# Mutations in a minibinder against an archaeal SWIM-type domain protein

A helical methionine, with a phenylalanine as its neighbor, marks the hydrophobic binding site on the target, a SWIM-type domain-containing protein from Candidatus Bathyarchaeota archaeon.

Target sequence: MYVKLGGCTSRRKSFISKYYDVLAEFNVSRRVVNKALKYLIDRKITISNFNIEQGNVKTVKLLFPSETREDLTHTLVIGEYGVKCDCEASALRGYICSHIVAGLIILDMFFKSVGREFSIRSFPQLHKYIKEHGGNKS

Starting 67-residue minibinder: QSFKEMEKEMDKNFKLAQKELEKEYGEEFDYDEELAKYILGLMVAIDPSMASPKNAKNFLYFVLVDQ

Structure prediction before any mutation:
């Protein structure tokens, strides 16, 4: 058995790197994607509701601790009618915040794990969010 | 049945899936196993069928083999 000895199979795999390129197409920086991944790594995401019917996202509600206020949580909702996050980057600036990115990654991994078609690039609720809120302009 | 039994089933099937994939691809994967287990745990909380051998293996295939 080899872990990092022997030199032939020791290279660390990163299953996260594929998300950098996808999110860059929406002008989301690596820093924002890294913040989303840190929520996953630190196990700080609470699932409040998750309802997918026949491959369609009906309601996904995720809770995130605030970075700046210890008693505050931020709520992300991805539903039939769009995306909403109550953090300042989203609610005040219209950006695709790290919370939205984390939700998209969870959805992508979920659909791929159950063998269902899903693409962040073509996800209608994300495109609606960008149309309505501006997204991340160059 | 109970949430604790579901976690135990998930852990068992995660380990089985890893061993099967390592045998199939002839290599030992070096990856953030604790992160992968955490994410699978989120998936199981969403849909308990994610603890099954099939879905655990599909998840790890996506994580380790990457298409």
């Amino acid at each position: 058995m080899y872990v990092k000895l022997g030199g032939c199979t020791s290279r660390r795999k990163s299953f996260i790197s594929k998300y950098y390129d996808v999110l860059a197409e929406f002008n989301v920086s690596r820093r924002v994607v890294n913040k989303a991944l840190k929520y996953l790594i630190d196990r700080k995401i609470t699932i409040s509701n998750f309802n997918i019917e026949q491959g369609n996202v009906k309601t996904v509600k995720l809770l995130f601790p605030s970075e700046t206020r210890e008693d505050l949580t931020h709520t992300l909702v991805i539903g039939e009618y769009g995306v909403k996050c109550d953090c300042e980057a989203s609610a005040l600036r219209g950006y695709i915040c790290s919370h939205i990115v984390a939700g998209l990654i969870i959805l992508d991994m979920f659909f791929k794990s159950v063998g269902r078609e899903f693409s962040i690039r073509s996800f209608p609720q994300l495109h609606k969010y960008i149309k309505e809120h501006g997204g991340n302009k160059s | 049945q109970s949430f604790k039994e579901m976690e135990k089933e998930m852990d068992k099937n995660f380990k089985l899936a890893q061993k099967e994939l390592e045998k199939e691809y002839g290599e030992e994967f070096d990856y953030d196993e604790e992160l992968a287990k955490y994410i699978l745990g989120l998936m199981v909380a969403i849909d308990p069928s994610m603890a099954s051998p099939k879905n655990a293996k599909n998840f790890l295939y996506f994580v380790l083999v990457d298409q």

All structures and binding effects reported here are computed, not measured.

Binder helix 2 initially sets I39 and M43 against that methionine, target M109, and L42 and I46 against target I47. Helix 3 meets target F15, K18, M109, K112 and S113, while a binder loop reaches target R12 and K13. Each variant is compared with the parent sequence, the best design at that point, and its mutations carry forward only where stated.

## Y31S and L42V

For the Y31S/L42V variant, predicted binding deteriorates sharply, and no reliable complex emerges. In the parent sequence, loop residue Y31 grazes target R12 and K13, and L42 rests on target I47. Valine may be too short to maintain that packing, but the two effects cannot be separated.

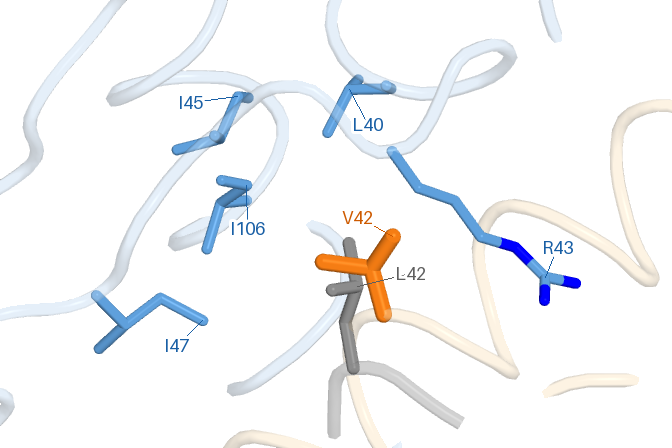
L42V near target L40, I47 and I106, with the old side chain gray, the new one orange and target residues blue. In every panel, a dashed line is a polar contact in that particular model; the text goes by what most predictions agree on, which may be fewer bonds.

## F62Y

Modelled binding with F62Y holds. This helix 3 ring stays against target K18, M109 and K112, and tyrosine adds hydrogen bonds to target K18, Y19 and D108. Binder M43 loses target I106, which, along with the cost of desolvating a hydroxyl, may offset the gain.

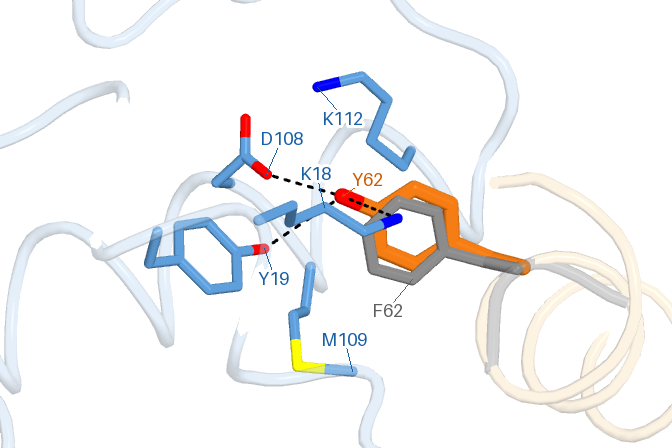
F62Y among target K18, Y19, D108, M109 and K112.

## M43L

M43L pushes predicted binding upward and is carried forward. Leucine in helix 2 keeps target M109 and F110 but gives up target I106, and binder F59 loses target S113. The contacts alone do not explain the gain; a less flexible hydrophobic side chain may cost less to fix in place.

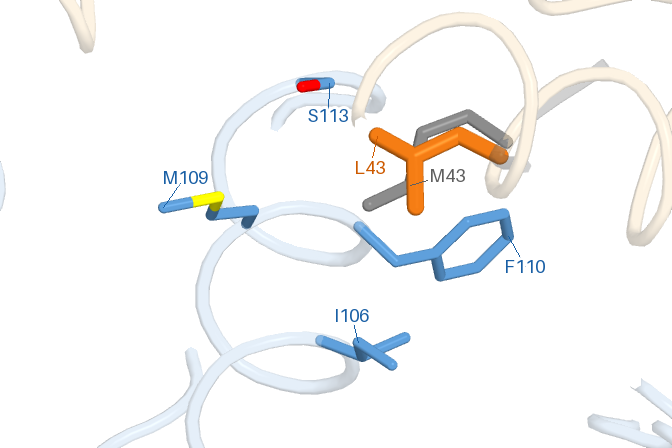
M43L beside target I106, M109 and F110.

## F29E and D30N

With F29E and D30N in place, the binder is predicted to fall far below the parent sequence. In the parent's loop, F29 lies against target K13, and D30 forms a salt bridge with target R12 and a backbone hydrogen bond with target K13. Losing the ring or the salt bridge could matter, but the variant's placement is too uncertain to tell.

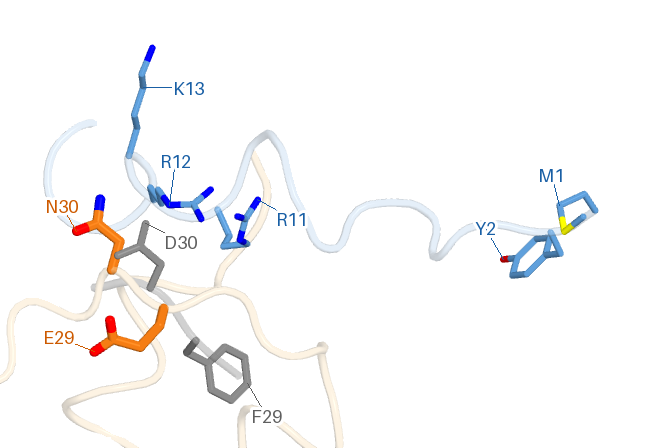
F29E and D30N near target Y2, R12 and K13.

## L43V and F62S

When L43V and F62S are introduced, computed binding is greatly weakened, with no dependable bound arrangement. Both original residues cover target M109, with L43 also meeting target F110 and F62 meeting target K18 and K112. Shrinking both probably strips nonpolar cover from the center of the site.

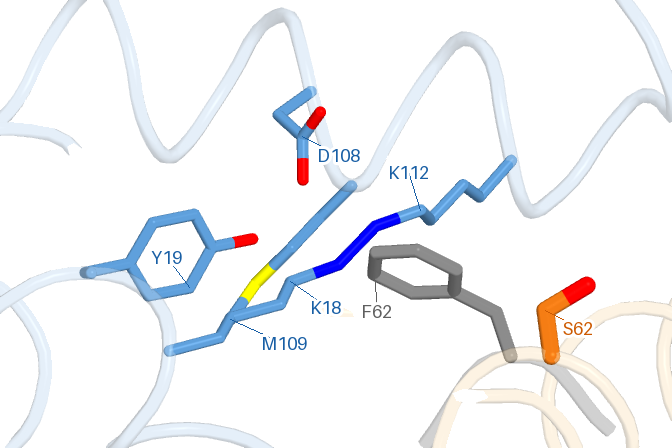
F62S beside target K18, M109 and K112.

## Y31M

For the Y31M variant, predicted binding deteriorates severely, and the binder finds no clear position. Y31 lies against target K13 in this parent sequence. Its ring may support the lysine's aliphatic stem or shape the binder loop, although so limited a contact hardly explains the size of the loss.

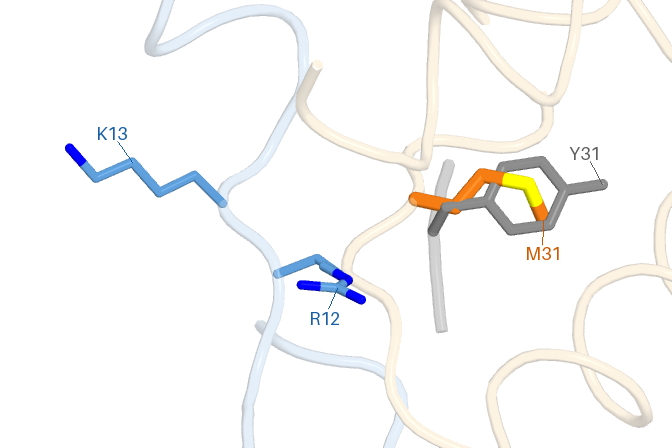
Y31M near target R12 and K13.

## A45K and I46M

Computed binding with A45K and I46M improves, and both helix 2 mutations are retained. M46 keeps the isoleucine's contacts with target I47, F50 and F110 and also reaches target I106. K45 only brushes target I47 and F50, where alanine has no steady contact. Methionine's longer reach is a plausible contributor, though neither mutation is tested alone.

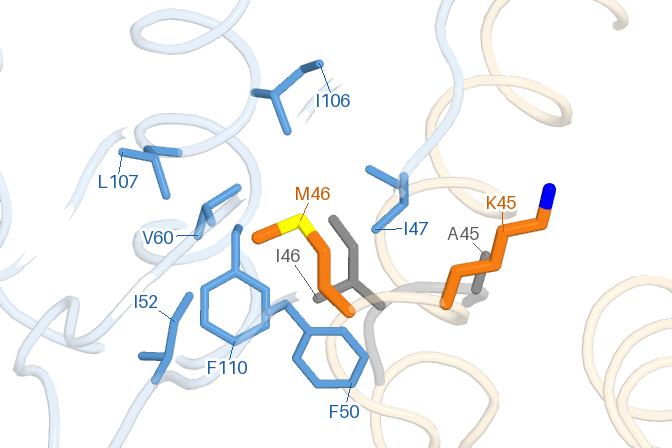
A45K and I46M among target I47, F50, I106 and F110.

## Y31M and E34D

Together, Y31M and E34D barely move predicted binding. Position 31 loses a faint contact with target R12, position 34 still skims target R43, and binder L35 loses target L40. Y31 no longer rests on target K13 in this parent sequence, which may be why methionine is now tolerated, though compensation by E34D remains possible.

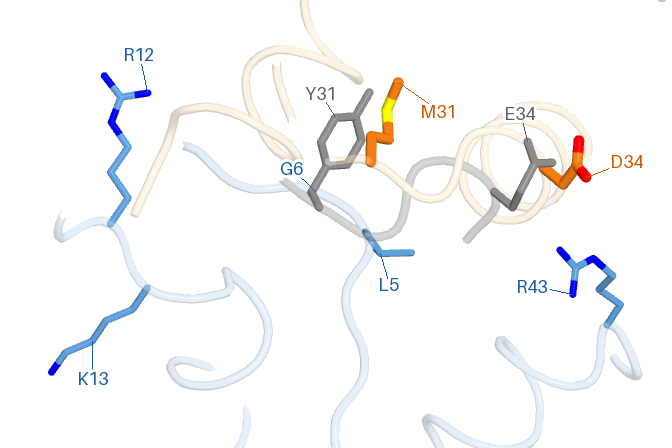
Y31M and E34D near target R12, K13 and R43.

## Y31Q and F59Q

With Y31Q and F59Q in place, the binder is expected to underperform the parent sequence greatly, and its docking is unresolved. Y31 only grazes target R12, and F59 in helix 3 only grazes target M109 and S113. Such light contacts do not explain the loss; either ring may help support the binder's fold.

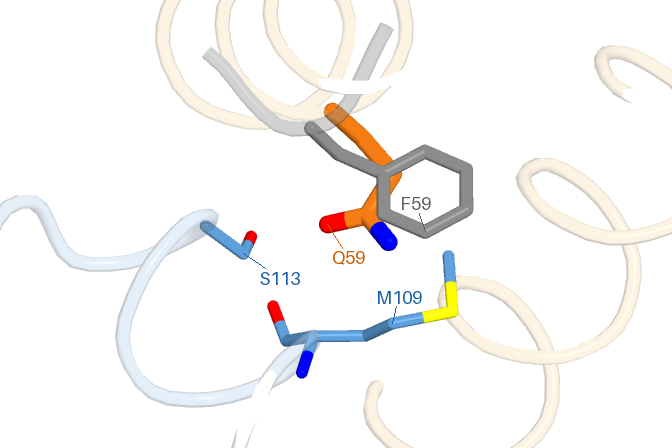
F59Q beside target M109 and S113.

## E27M and N55Q

When E27M and N55Q are introduced, modelled binding is weakened. Loop position 27, previously without a steady partner, just reaches target S10, while position 55 in helix 3 still skims target S113 and V114. These marginal contacts leave the decline unexplained.

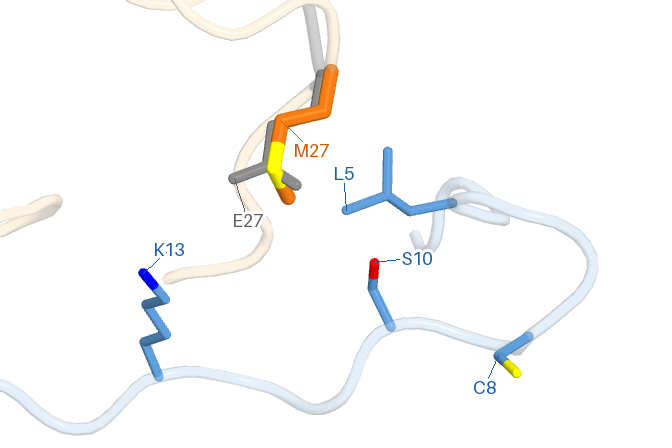
E27M near target L5, S10 and K13.

## A36F and F62Y

For the A36F/F62Y variant, predicted binding improves, and both mutations enter the parent sequence. Y62 keeps the packing with target K18, M109 and K112, trading a backbone hydrogen bond to K18 for packing and a hydrogen bond with target D108. The binder shifts, and its V63 gains target M109.

Position 36 in helix 2 has no steady target contact before or after. Since F62Y alone is neutral in the starting design, F36 may help indirectly by adjusting the helices, but the intervening mutations could also matter.

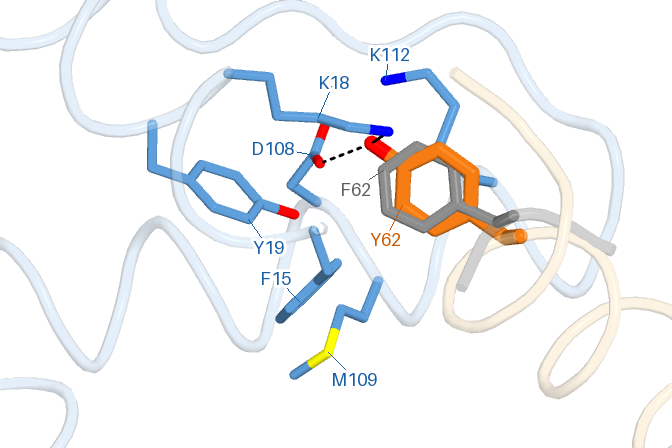
F62Y among target K18, D108, M109 and K112.

## D47I and F59Y

Predicted binding with D47I and F59Y worsens drastically, leaving no trustworthy complex. In the parent sequence, loop residue D47 meets target F110, and F59 now sits against target M109. Isoleucine may distort the turn after helix 2, or the added hydroxyl may suit its nonpolar surroundings poorly.

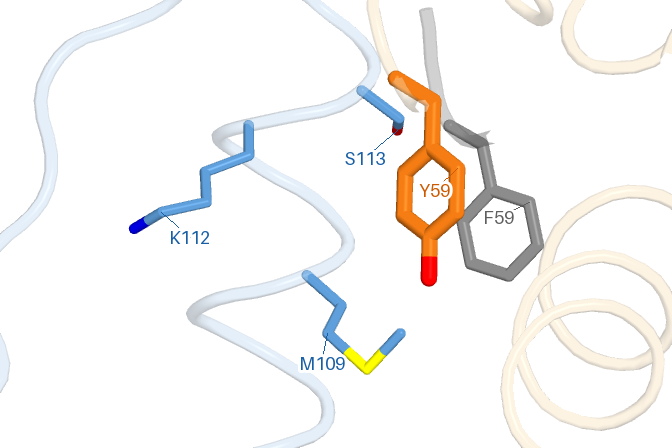
F59Y beside target M109, K112 and S113.

## Y62M and L64Q

Y62M and L64Q push computed binding steeply downward, and the binder's position becomes uncertain. Methionine lacks both the ring that lies among target K18, M109 and K112 and the hydroxyl that bonds to target D108. Binder L64 only brushes target L5, so any harm from glutamine may arise within the binder.

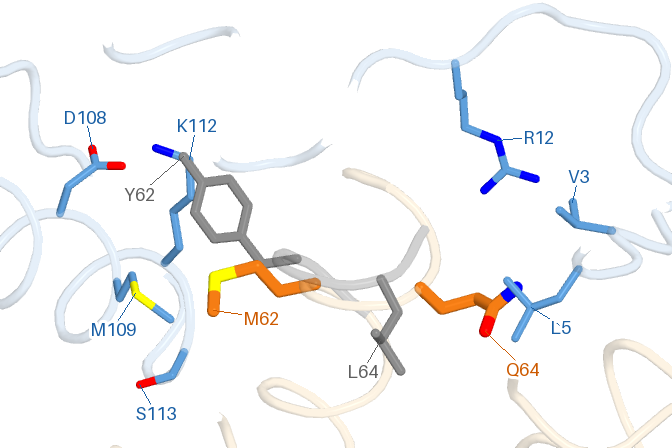
Y62M and L64Q near target L5, D108, M109 and K112.

## F59M

With F59M in place, the modelled binder trails the parent sequence by a wide margin and has no well-defined binding mode. This single mutation isolates F59, which contacts target M109. Methionine is also hydrophobic, so the flat, rigid shape of phenylalanine appears to matter.

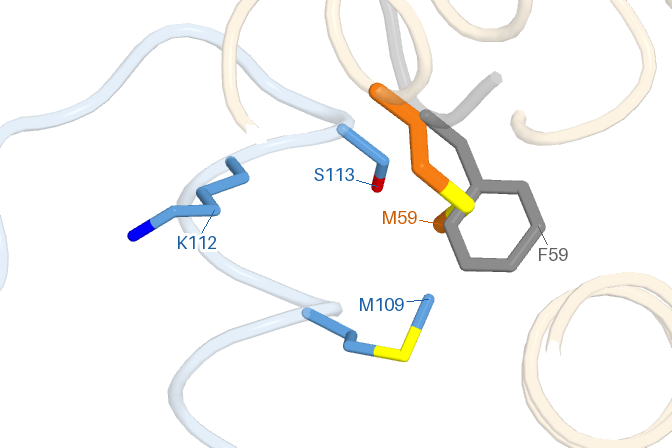
F59M beside target M109, K112 and S113.

## N55T and F59H

When N55T and F59H are introduced, predicted binding is severely weakened, and no reliable contacts can be assigned. In the parent sequence, N55 rests on target V114 and F59 on target M109. Histidine keeps a ring but is smaller and more polar, a likely mismatch here, although threonine may share responsibility.

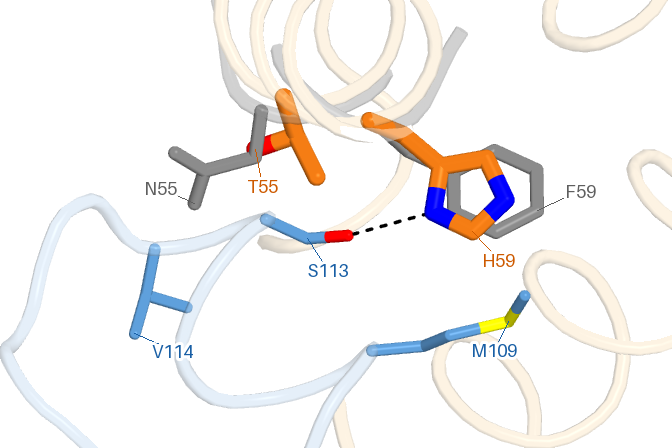
N55T and F59H near target M109, S113 and V114.

## M46Y and Y62F

For the M46Y/Y62F variant, expected binding deteriorates greatly, without a credible docked structure. Flexible M46 fits among target I47, F50, I106 and F110, where a rigid tyrosine may be too bulky. Y62F also removes the hydroxyl that bonds to target D108, so the cause is not isolated.

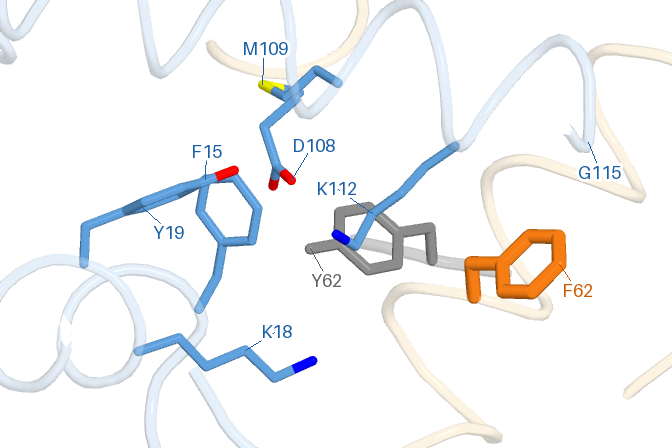
Y62F among target K18, D108, M109 and K112.

## D30Y and Q67W

Modelled binding with D30Y and Q67W worsens. D30 has no steady partner in this parent sequence, whereas Y30 gains packing and a backbone hydrogen bond with target V3. Terminal W67 keeps target R12 but loses the hydrogen bond to the backbone of target K13.

Binder D32 gains a salt bridge with target R43, and Y62 a hydrogen bond with target Y19. However, binder Y38, F59 and Y62 lose packing with target L40, M109 and K18, respectively, which may outweigh these additions.

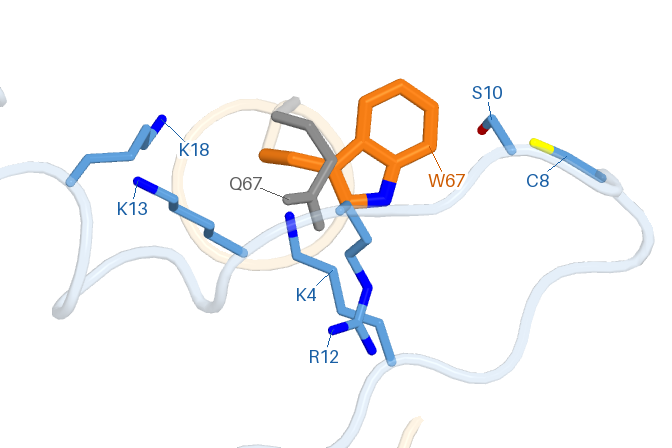
Q67W near target R12, K13 and K18.

## E34D and K45E

E34D and K45E leave predicted binding about where it is. D34 preserves a backbone hydrogen bond with target R43, and E45 settles against target I47, which lysine only grazes. These helix 2 positions seem to tolerate a shorter acid and a reversed charge, at least in combination.

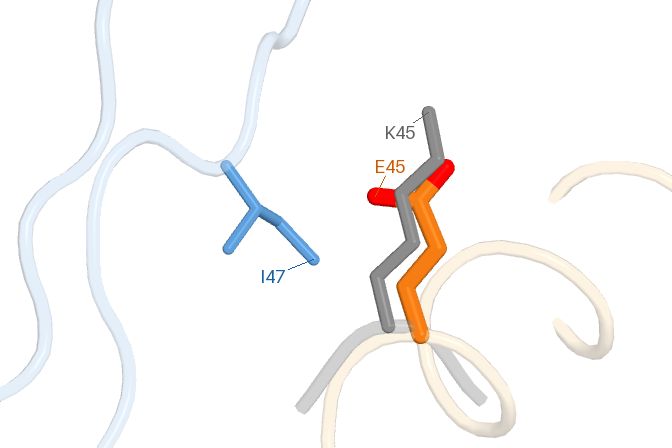
K45E beside target I47.

## Y62F and V63I

With Y62F and V63I in place, the binder is predicted to underperform the parent sequence. F62 loses target D108 and gains target F15, while I63 keeps target F15 and M109. Binder Q67 also gains target F15, but Y38 loses target L40 and F59 loses target M109. The missing hydroxyl, the bulkier isoleucine or both may unsettle the interface.

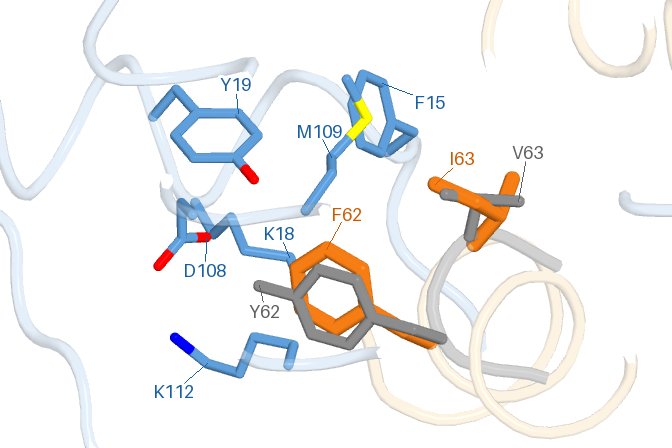
Y62F and V63I among target F15, K18, D108 and M109.

## The resulting design

The best design carries A36F, M43L, A45K, I46M and F62Y. It is predicted to bind far better than the starting design, with a confidently modelled interface.

Final sequence: QSFKEMEKEMDKNFKLAQKELEKEYGEEFDYDEELFKYILGLLVKMDPSMASPKNAKNFLYYVLVDQ

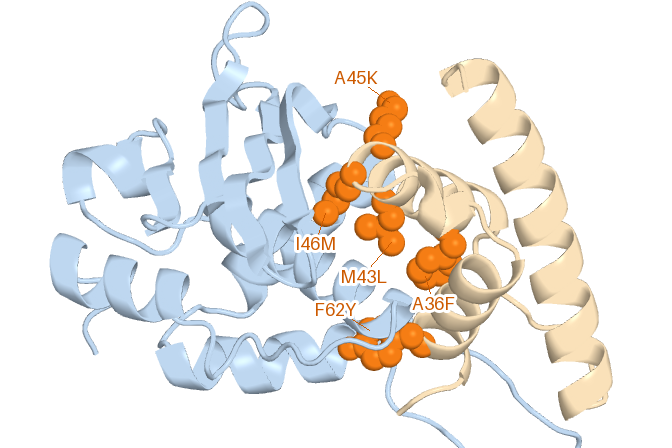
The whole final complex, with the target pale blue, the binder pale orange and side chains that differ from the start as orange spheres.

## What the target asks of a binder

The predictions favor closely fitted hydrophobic cover over target M109 and F110. On binder helix 2, leucine is preferred at 43, and methionine at 46, introduced alongside K45, reaches among target I47, F50, I106 and F110. Binder L35, Y38, I39 and L42 extend this face, with Y38 hydrogen bonding to the backbone of target I45.

On helix 3, the predictions favor phenylalanine at 59 and, in the design carrying F36, tyrosine at 62 to cover target M109 and bond to target D108. Binder V63 adds nonpolar contact with target F15, N58 bonds to the backbone of target S113, and D66 pairs with target K18.

Changes to avoid include replacing F59, shrinking positions 43 and 62 together, and gaining peripheral contacts at the expense of central packing. Binder positions 34 and 45 appear more permissive. Replacing Y31 is risky despite its light contacts, and its predicted effect depends on the rest of the sequence.